# Side-chain swaps in a minibinder against a response regulator receiver protein

The starting design is a 78-residue minibinder that lays two helices against a response regulator receiver protein from Chloroflexota.

Target: MPINVLVVDDNRVFRNSFCELLNACYDHLQIIPAGDGSAALSLTRQISFDLIILDYELTTFSGGDIVRRLRARGAPLPPIIFISAHPDLPVIARLHMVSGYLQKPIDADTLHAVLDPFIKQPTMRSAGPILWRIRASERES

Starting design: NEDAKRRIEKFLDFVKELFELLLDDFFFREGDDDGGDYIMKHPNDPAKIEKFIKDLIIFINLALLSLPKLIEKIIAEQ

Co-folded model of the target and the binder:
Amino acid sequence: MPINVLVVDDNRVFRNSFCELLNACYDHLQIIPAGDGSAALSLTRQISFDLIILDYELTTFSGGDIVRRLRARGAPLPPIIFISAHPDLPVIARLHMVSGYLQKPIDADTLHAVLDPFIKQPTMRSAGPILWRIRASERES
Amino acid sequence: NEDAKRRIEKFLDFVKELFELLLDDFFFREGDDDGGDYIMKHPNDPAKIEKFIKDLIIFINLALLSLPKLIEKIIAEQ
Repeated sequence: MPINVLVVDDNRVFRNSFCELLNACYDHLQIIPAGDGSAALSLTRQISFDLIILDYELTTFSGGDIVRRLRARGAPLPPIIFISAHPDLPVIARLHMVSGYLQKPIDADTLHAVLDPFIKQPTMRSAGPILWRIRASERES
Repeated sequence: NEDAKRRIEKFLDFVKELFELLLDDFFFREGDDDGGDYIMKHPNDPAKIEKFIKDLIIFINLALLSLPKLIEKIIAEQ
């Protein structure tokens, strides 16, 4: 059964090349690209995605703005992975409580480490690292 | 083997198509056949030239990453 993946990036060259990289790395993906935040928001109303890979540095909206708008809908969201060249991407991913991040330029080992849990273990998609981060920050030794 | 050749050829056709789209973003073709020269759309705009170079680098790097992964997958299926 195919896994529906939304890839959002306003750079046409990166977007198409990254989708081909995903197809080279994984089987049974249905990858739907989006070139801007409006298209991404519209597609998420029409299709139930299993994974969203979202460029943080979009021209009209940031990836963070997209995450906030998706959460405002109140429905459960699939795992969201930020992708960006932004030097503070790890901090940004934590602040927005997304499921992970991929730093540009992409390397294959990091791609597998980040995406394999969500492509190969679909149940983790809805329960997310948000709960883990909250519990980790509450822990005292 | 024929399936491996077909899949590699399909990948190379995709790479060619992307490269042509990249060129179309930045160049005109003078004339309407394969004999025309490429003419820059924005020859005096440093930001547009920089974007083209960055996009070309992105294209090359991801193609070089994708091809070995495709080959590894084909070999693993043998």

The binder's first helix runs along target Arg12, Val13, Asn16, Ser17 and Glu20. Its second covers a nonpolar patch formed by target Phe14, Leu21 and Ile106, with polar links to Asn11 at one end and Asp27 at the other.

All structures and effects described here come from computational prediction, not from measurement. Each mutant is made from, and compared with, the best design so far, called the incumbent. Swaps always refer to binder residues.

## 1. p.Lys73Ile

Does p.Lys73Ile, in the second helix, leave binding intact?

Result: No, it is predicted to impair binding severely. Binder Lys73 forms a salt bridge with target Asp27 and a hydrogen bond to the backbone of target Asn23. Isoleucine can supply neither, which may be why the mutant cannot be placed reliably. The starting design stays.

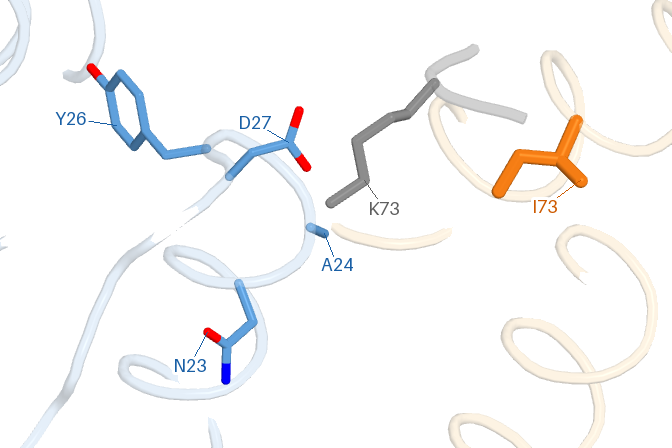
Close-up of p.Lys73Ile overlaid on the earlier pose, with the old side chain gray, the new one orange, and target Asn23, Ala24, Tyr26 and Asp27 blue. In every panel, a dashed line is a polar contact in that particular model; some don't hold up in repeat predictions, and the text doesn't count them.

## 2. p.Asp55Pro

Keep or toss p.Asp55Pro, earlier in the same helix?

Result: Toss; predicted binding worsens sharply. Binder Asp55 hydrogen-bonds to target Asn11 and rests against target Val13. The mutant has no dependable binding position, plausibly because proline removes the polar side chain and, lacking a backbone amide hydrogen, disturbs the helix.

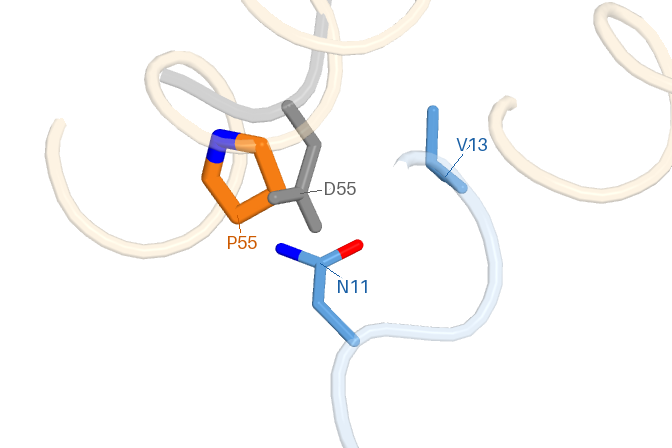
The p.Asp55Pro swap overlaid on the earlier pose, beside target Asn11 and Val13.

## 3. p.Phe11Arg, p.Phe59Gln, p.Leu62Val, p.Lys69Leu

What would you expect from combining p.Phe11Arg, p.Phe59Gln, p.Leu62Val and p.Lys69Leu?

Result: Expect much weaker binding, so the incumbent stays. Beforehand, binder Phe11 meets target Glu20, and binder Phe59 grazes target Val13 and Ser17. Binder Leu62 sits against target Phe14, Ser17 and Ile106, and binder Lys69 against target Ala24 and Cys25. The mutant's placement is uncertain. Lost nonpolar packing is a reasonable guess, but no single swap can be blamed.

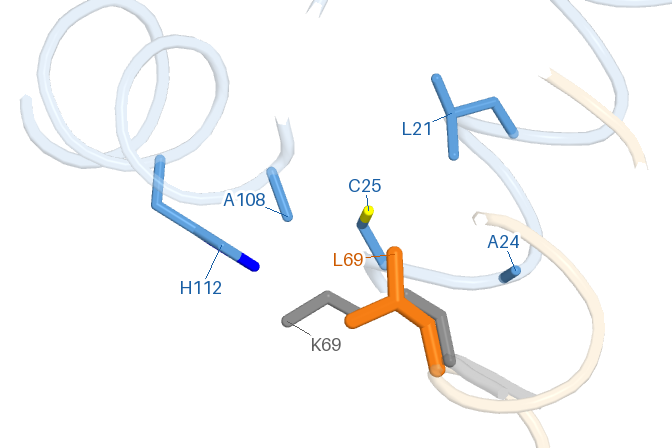
The p.Lys69Leu swap with target Leu21, Ala24, Cys25, Ala108 and His112.

## 4. p.Leu21Tyr

What is the binding outcome of p.Leu21Tyr, in the first helix?

Result: A large predicted improvement, making this the incumbent. Binder Leu21 touches target Arg12 and hydrogen-bonds to it through its own backbone. Tyrosine lacks that bond but lies against both Arg12 and Val13, suggesting that a broad ring suits this surface.

Elsewhere, binder Phe14, Leu18 and Leu62 gain contact with target Ser17, Val13 and Phe18, respectively, and binder Glu77 no longer sits near the like-charged target Asp27. These shifts apparently outweigh binder Leu18 leaving target Ser17 and binder Asp25 losing its salt bridge to target Arg12.

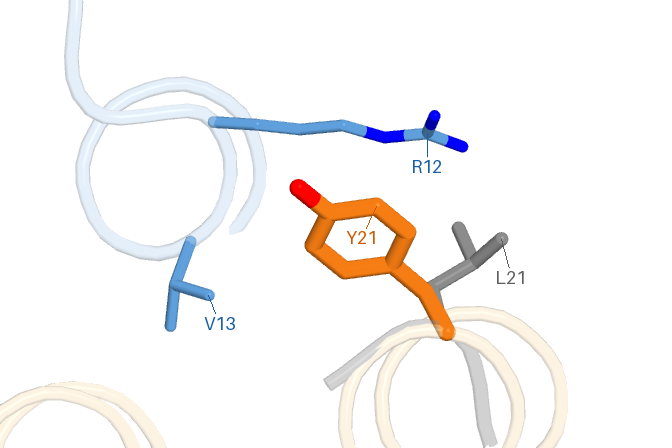
The p.Leu21Tyr swap beside target Arg12 and Val13.

## 5. p.Ser66Thr

Does p.Ser66Thr, in the second helix, make a better or a worse binder?

Result: Neither; modelled binding stays comparable, and serine remains. Both residues touch target Leu21, but threonine drops serine's hydrogen bond to that backbone. Binder Lys73 gains contact with target Ala24 while binder Phe11 leaves target Glu20, so the changes may offset each other.

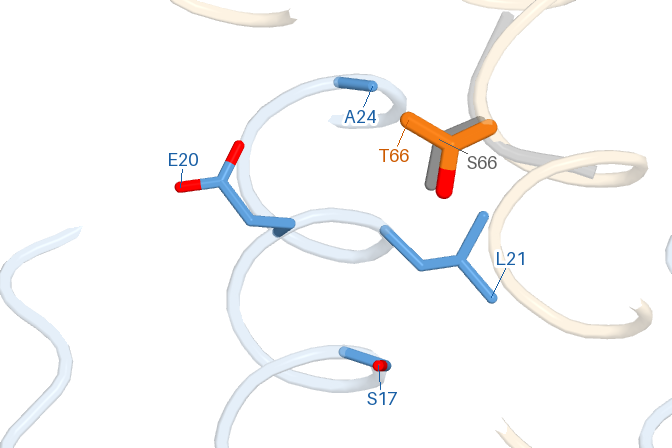
The p.Ser66Thr swap with target Ser17, Glu20, Leu21 and Ala24.

## 6. p.Leu18Gln

Is p.Leu18Gln, in the first helix, expected to increase affinity?

Result: Yes, an increase is expected, and the swap joins Tyr21 in the incumbent. Leucine leans on target Val13 and Asn16, whereas glutamine both touches and hydrogen-bonds to Asn16. An amide is probably the better partner for this polar residue. The salt bridge from binder Asp25 to target Arg12 also returns and binder Ile58 reaches target Lys104, although binder Tyr21 and Asp55 lose contact with target Val13.

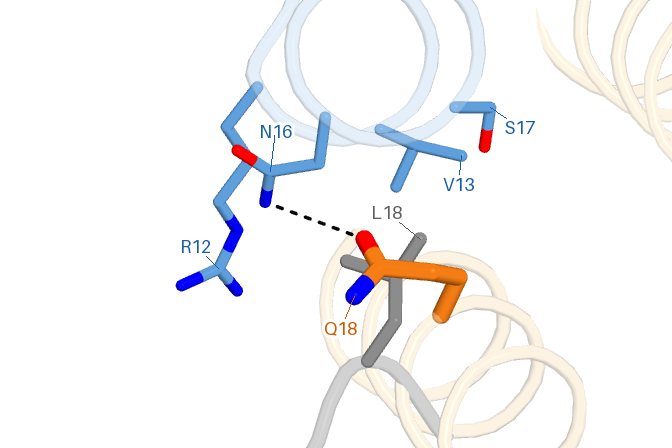
The p.Leu18Gln swap with target Arg12, Val13, Asn16 and Ser17.

## 7. p.Leu70Ser

Does p.Leu70Ser, in the second helix, leave binding intact?

Result: No, it impairs predicted binding, so leucine stays. Leucine only brushes target Ala24, and serine brushes Ala24 and Glu20, so direct contacts explain little. Neighbouring binder Lys69 loses its packing against target His112, which suggests an indirect effect, perhaps from serine's weaker preference for helices.

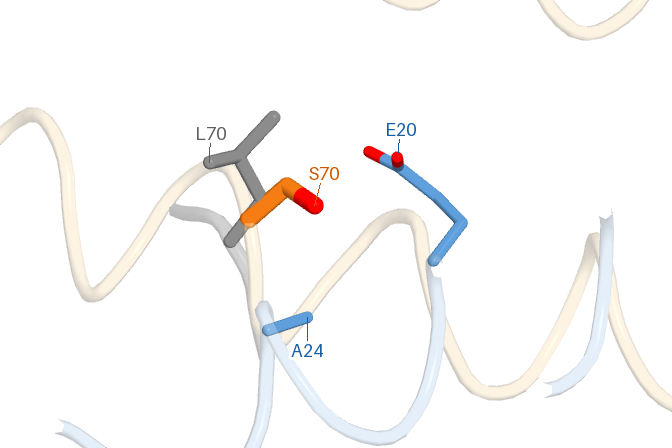
The p.Leu70Ser swap near target Glu20 and Ala24.

## 8. p.Ile58Val

As far as binding goes, keep or toss p.Ile58Val in the second helix?

Result: Either; predicted binding is about the same, and the incumbent retains isoleucine. Valine still meets target Phe14 and trades target Lys104 for Pro105. This site seems to accept either branched, nonpolar side chain.

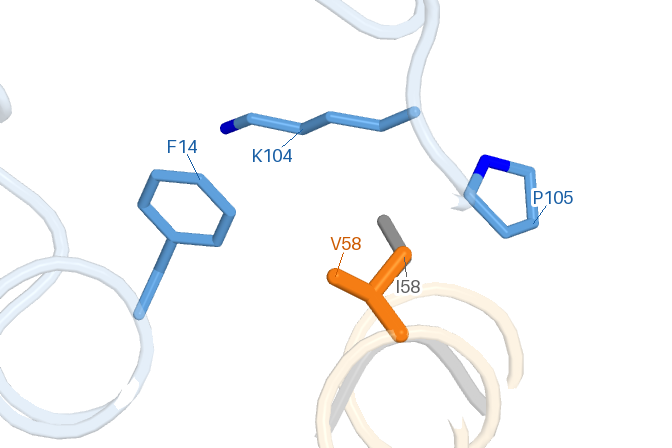
The p.Ile58Val swap with target Phe14, Lys104 and Pro105.

## 9. p.Phe14Asp, p.Gln18Met, p.Tyr21Asp, p.Ser66Leu

What would you expect if p.Phe14Asp, p.Gln18Met, p.Tyr21Asp and p.Ser66Leu were applied together?

Result: Expect far weaker binding; none is carried forward. Binder Phe14, which covers target Asn16, Ser17 and Glu20, gives way to a negative charge beside the acidic Glu20. Binder Met18 touches target Ser17 but lacks glutamine's bond to target Asn16. Binder Asp21 keeps contact with target Arg12 and adds a salt bridge, while binder Leu66 reaches target Glu20 as well as Leu21. Charge repulsion and the missing hydrogen bond may outweigh these gains, but the effects cannot be separated.

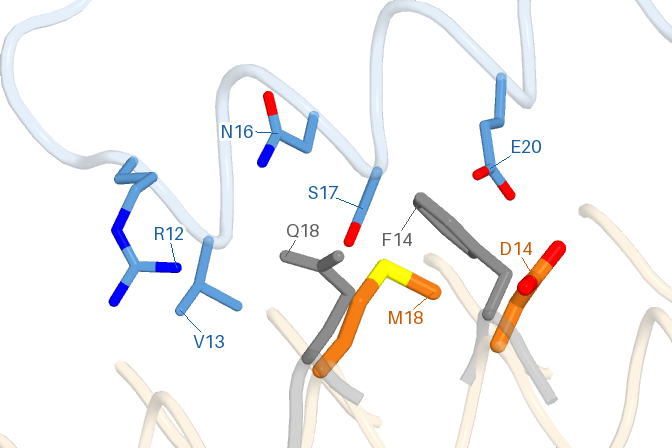
The p.Gln18Met and p.Phe14Asp swaps with target Arg12, Val13, Asn16, Ser17 and Glu20.

## 10. p.Leu22Phe

What is the binding outcome of p.Leu22Phe, in the first helix?

Result: A large predicted reduction, so leucine stays. Both side chains rest on target Val13, and the contacts do not explain the drop. The rigid ring may simply fit less well.

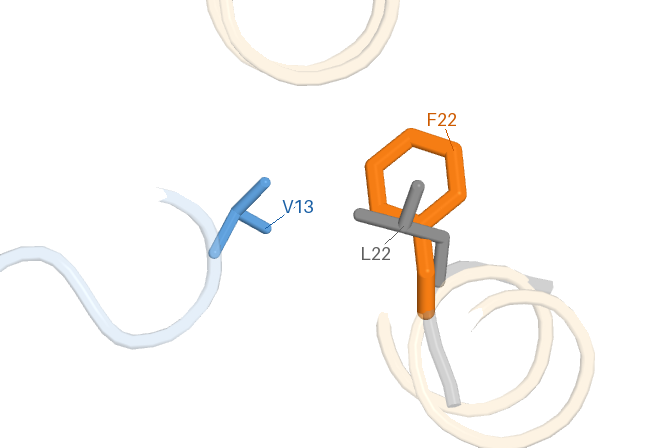
The p.Leu22Phe swap beside target Val13, with the old binder overlaid on the new pose.

## 11. p.Asn61Ser

Is the binder better or worse with p.Asn61Ser in its second helix?

Result: Worse, by prediction, and the swap is dropped. Binder Asn61 lies against target loop residues Pro105 and Ile106 and hydrogen-bonds to the latter's backbone. Serine makes no lasting contact, probably because it is too short. Binder Ile58 and Phe59 also lose touch with target Lys104 and Val13, respectively.

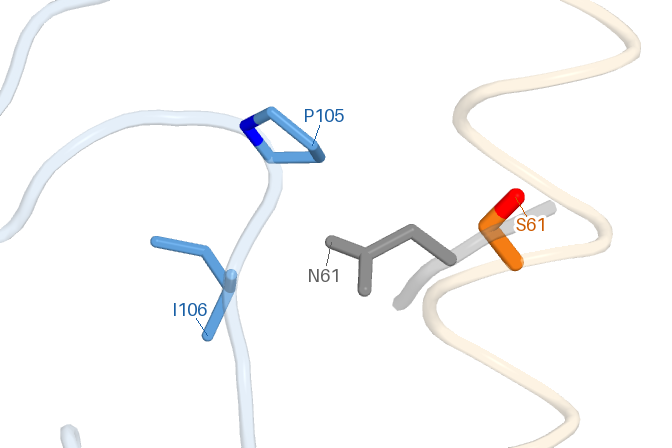
The p.Asn61Ser swap with target Pro105 and Ile106.

## 12. p.Asp55Pro

Now that the binder carries Gln18 and Tyr21, is p.Asp55Pro expected to increase affinity?

Result: No; a large decrease is expected, and the incumbent stands. Aspartate still hydrogen-bonds to target Asn11, and the proline mutant again finds no convincing fit. The gains in the first helix do not appear to compensate for a likely disturbance in the second.

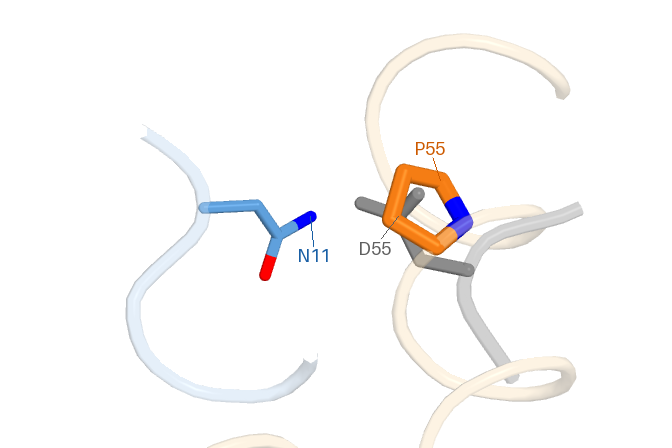
The p.Asp55Pro swap overlaid on the earlier pose, beside target Asn11.

## 13. p.Gln18Glu, p.Ile58Met, p.Leu65Phe, p.Lys69Trp

Do p.Gln18Glu, p.Ile58Met, p.Leu65Phe and p.Lys69Trp together leave binding intact?

Result: No, computed binding suffers badly, and the set is discarded. In the incumbent, Gln18 bonds to target Asn16, and Ile58 meets target Phe14 and Lys104. Binder Leu65 nestles among target Leu21, Ile106 and Ala108, while binder Lys69 lies along target Ala24 and Cys25 and hydrogen-bonds to target His112. The mutant yields no trustworthy arrangement. Its larger rings could crowd this surface, though any of the swaps may contribute.

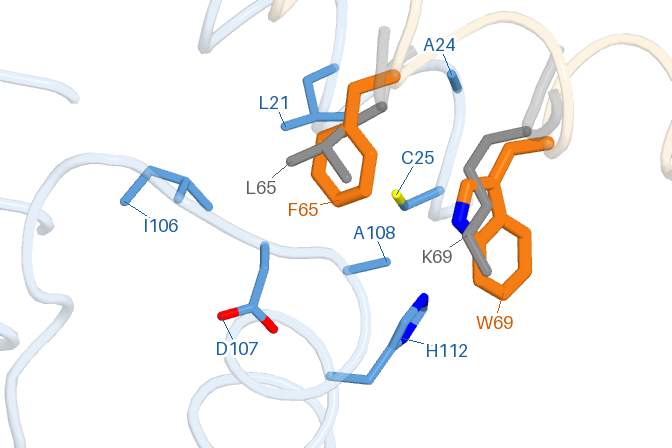
The p.Lys69Trp and p.Leu65Phe swaps with target Leu21, Ala24, Cys25, Ile106, Ala108 and His112.

## 14. p.Lys73Leu

Keep or toss p.Lys73Leu?

Result: Toss; modelled binding worsens greatly. Lysine pairs with target Asp27 and hydrogen-bonds to the backbones of target Asn23 and Tyr26, whereas leucine merely skims target Ala24. Together with the isoleucine mutant, this suggests that the site depends on lysine's charged tip.

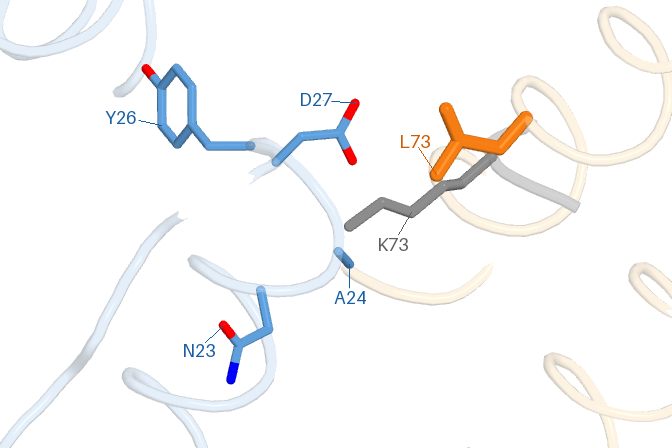
The p.Lys73Leu swap with target Asn23, Ala24, Tyr26 and Asp27.

## 15. p.Tyr21Trp, p.Asp25Tyr, p.Asn61Phe, p.Ser66Phe

What would you expect from p.Tyr21Trp, p.Asp25Tyr, p.Asn61Phe and p.Ser66Phe in combination?

Result: Expect much weaker binding, leaving the incumbent in place. The swaps replace binder Tyr21 and Asp25, which engage target Arg12, binder Asn61, which bonds to target Ile106, and binder Ser66, which abuts target Leu21. The new complex is too uncertain to read contacts from. Added bulk and lost polar bonds are plausible joint causes.

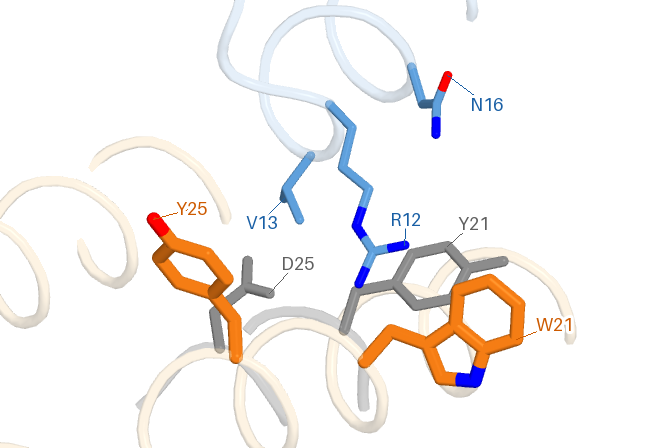
The p.Tyr21Trp and p.Asp25Tyr swaps overlaid on the earlier pose, with target Arg12, Val13 and Asn16.

## 16. p.Asp25Glu, p.Asp33Gly, p.Lys54Gln, p.Ser66Thr

What is the binding outcome of combining p.Asp25Glu, p.Asp33Gly, p.Lys54Gln and p.Ser66Thr?

Result: A predicted improvement, and all four enter the incumbent. Binder Thr66 touches target Glu20 in addition to Leu21. Binder Glu25 lacks aspartate's salt bridge to target Arg12, and binder Gln54 loses lysine's faint contact with target Glu57 and Ala85. Binder loop position 33 has no stable contact before or after. Binder Asp55 also trades its bond to target Asn11 for contact with target Phe14.

These contacts do not clearly explain the gain. Since p.Ser66Thr alone is neutral in an earlier incumbent, the credit belongs to the combination.

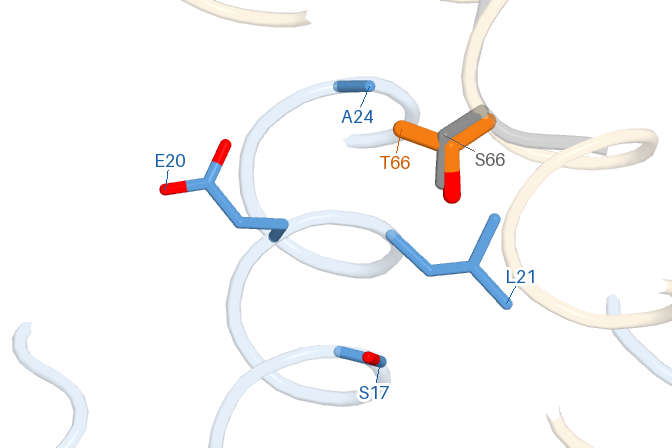
The p.Ser66Thr swap beside target Ser17, Glu20, Leu21 and Ala24.

## 17. p.Asn61Phe

Does p.Asn61Phe on its own make a better or a worse binder?

Result: A worse binder is predicted, so asparagine stays. Phenylalanine keeps contact with target Pro105 but cannot make the hydrogen bond to the backbone of target Ile106. Binder Leu65 also shifts from target Ile106 to Asp107. As both serine and phenylalanine fall short here, the bond probably matters more than size alone.

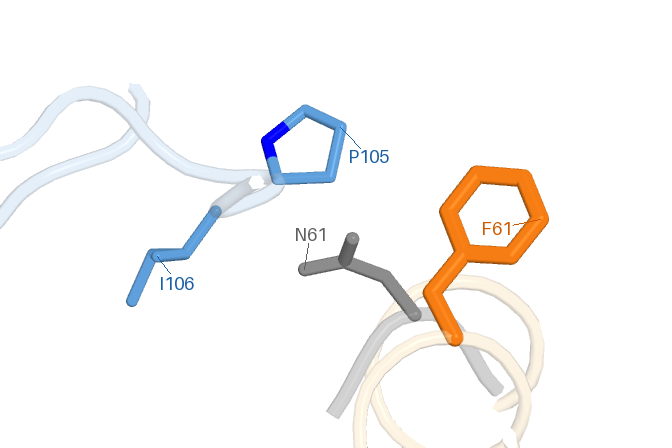
The p.Asn61Phe swap with target Pro105 and Ile106.

## What this target wants from a binder

The best design overall carries p.Leu18Gln, p.Leu21Tyr, p.Asp25Glu, p.Asp33Gly, p.Lys54Gln and p.Ser66Thr. It has a confidently modelled interface and is predicted to bind far better than the start.

Final design: NEDAKRRIEKFLDFVKEQFEYLLDEFFFREGDGDGGDYIMKHPNDPAKIEKFIQDLIIFINLALLTLPKLIEKIIAEQ

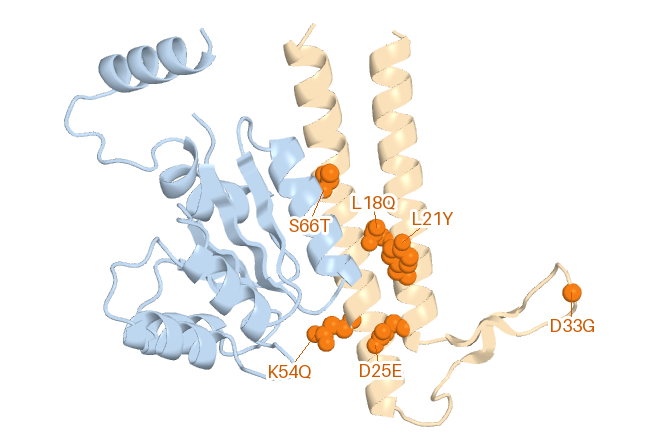
The whole final complex, with the target pale blue, the binder pale orange and side chains that differ from the start as orange spheres.

On the binder's first helix, the predictions favor tyrosine at 21 against target Arg12 and glutamine at 18 bonded to target Asn16. Phenylalanine is retained at 14, over target Asn16, Ser17 and Glu20.

On the second helix, they favor nonpolar side chains at 58, 62 and 65, covering target Phe14, Leu21 and Ile106. Around these sit polar anchors: asparagine at 61 for the backbone of target Ile106, lysine at 69 for target His112, and lysine at 73 for target Asp27 and the nearby backbone. Binder position 58 accepts isoleucine or valine, and 66 serine or threonine. The evidence for binder positions 14, 62, 65 and 69 is less direct, because they change only alongside others.

The predictions disfavor proline at binder position 55, nonpolar replacements at 73, serine or phenylalanine at 61, phenylalanine at 22 and serine at 70. More tentatively, they argue against placing an acid beside target Glu20 or adding several bulky rings at once.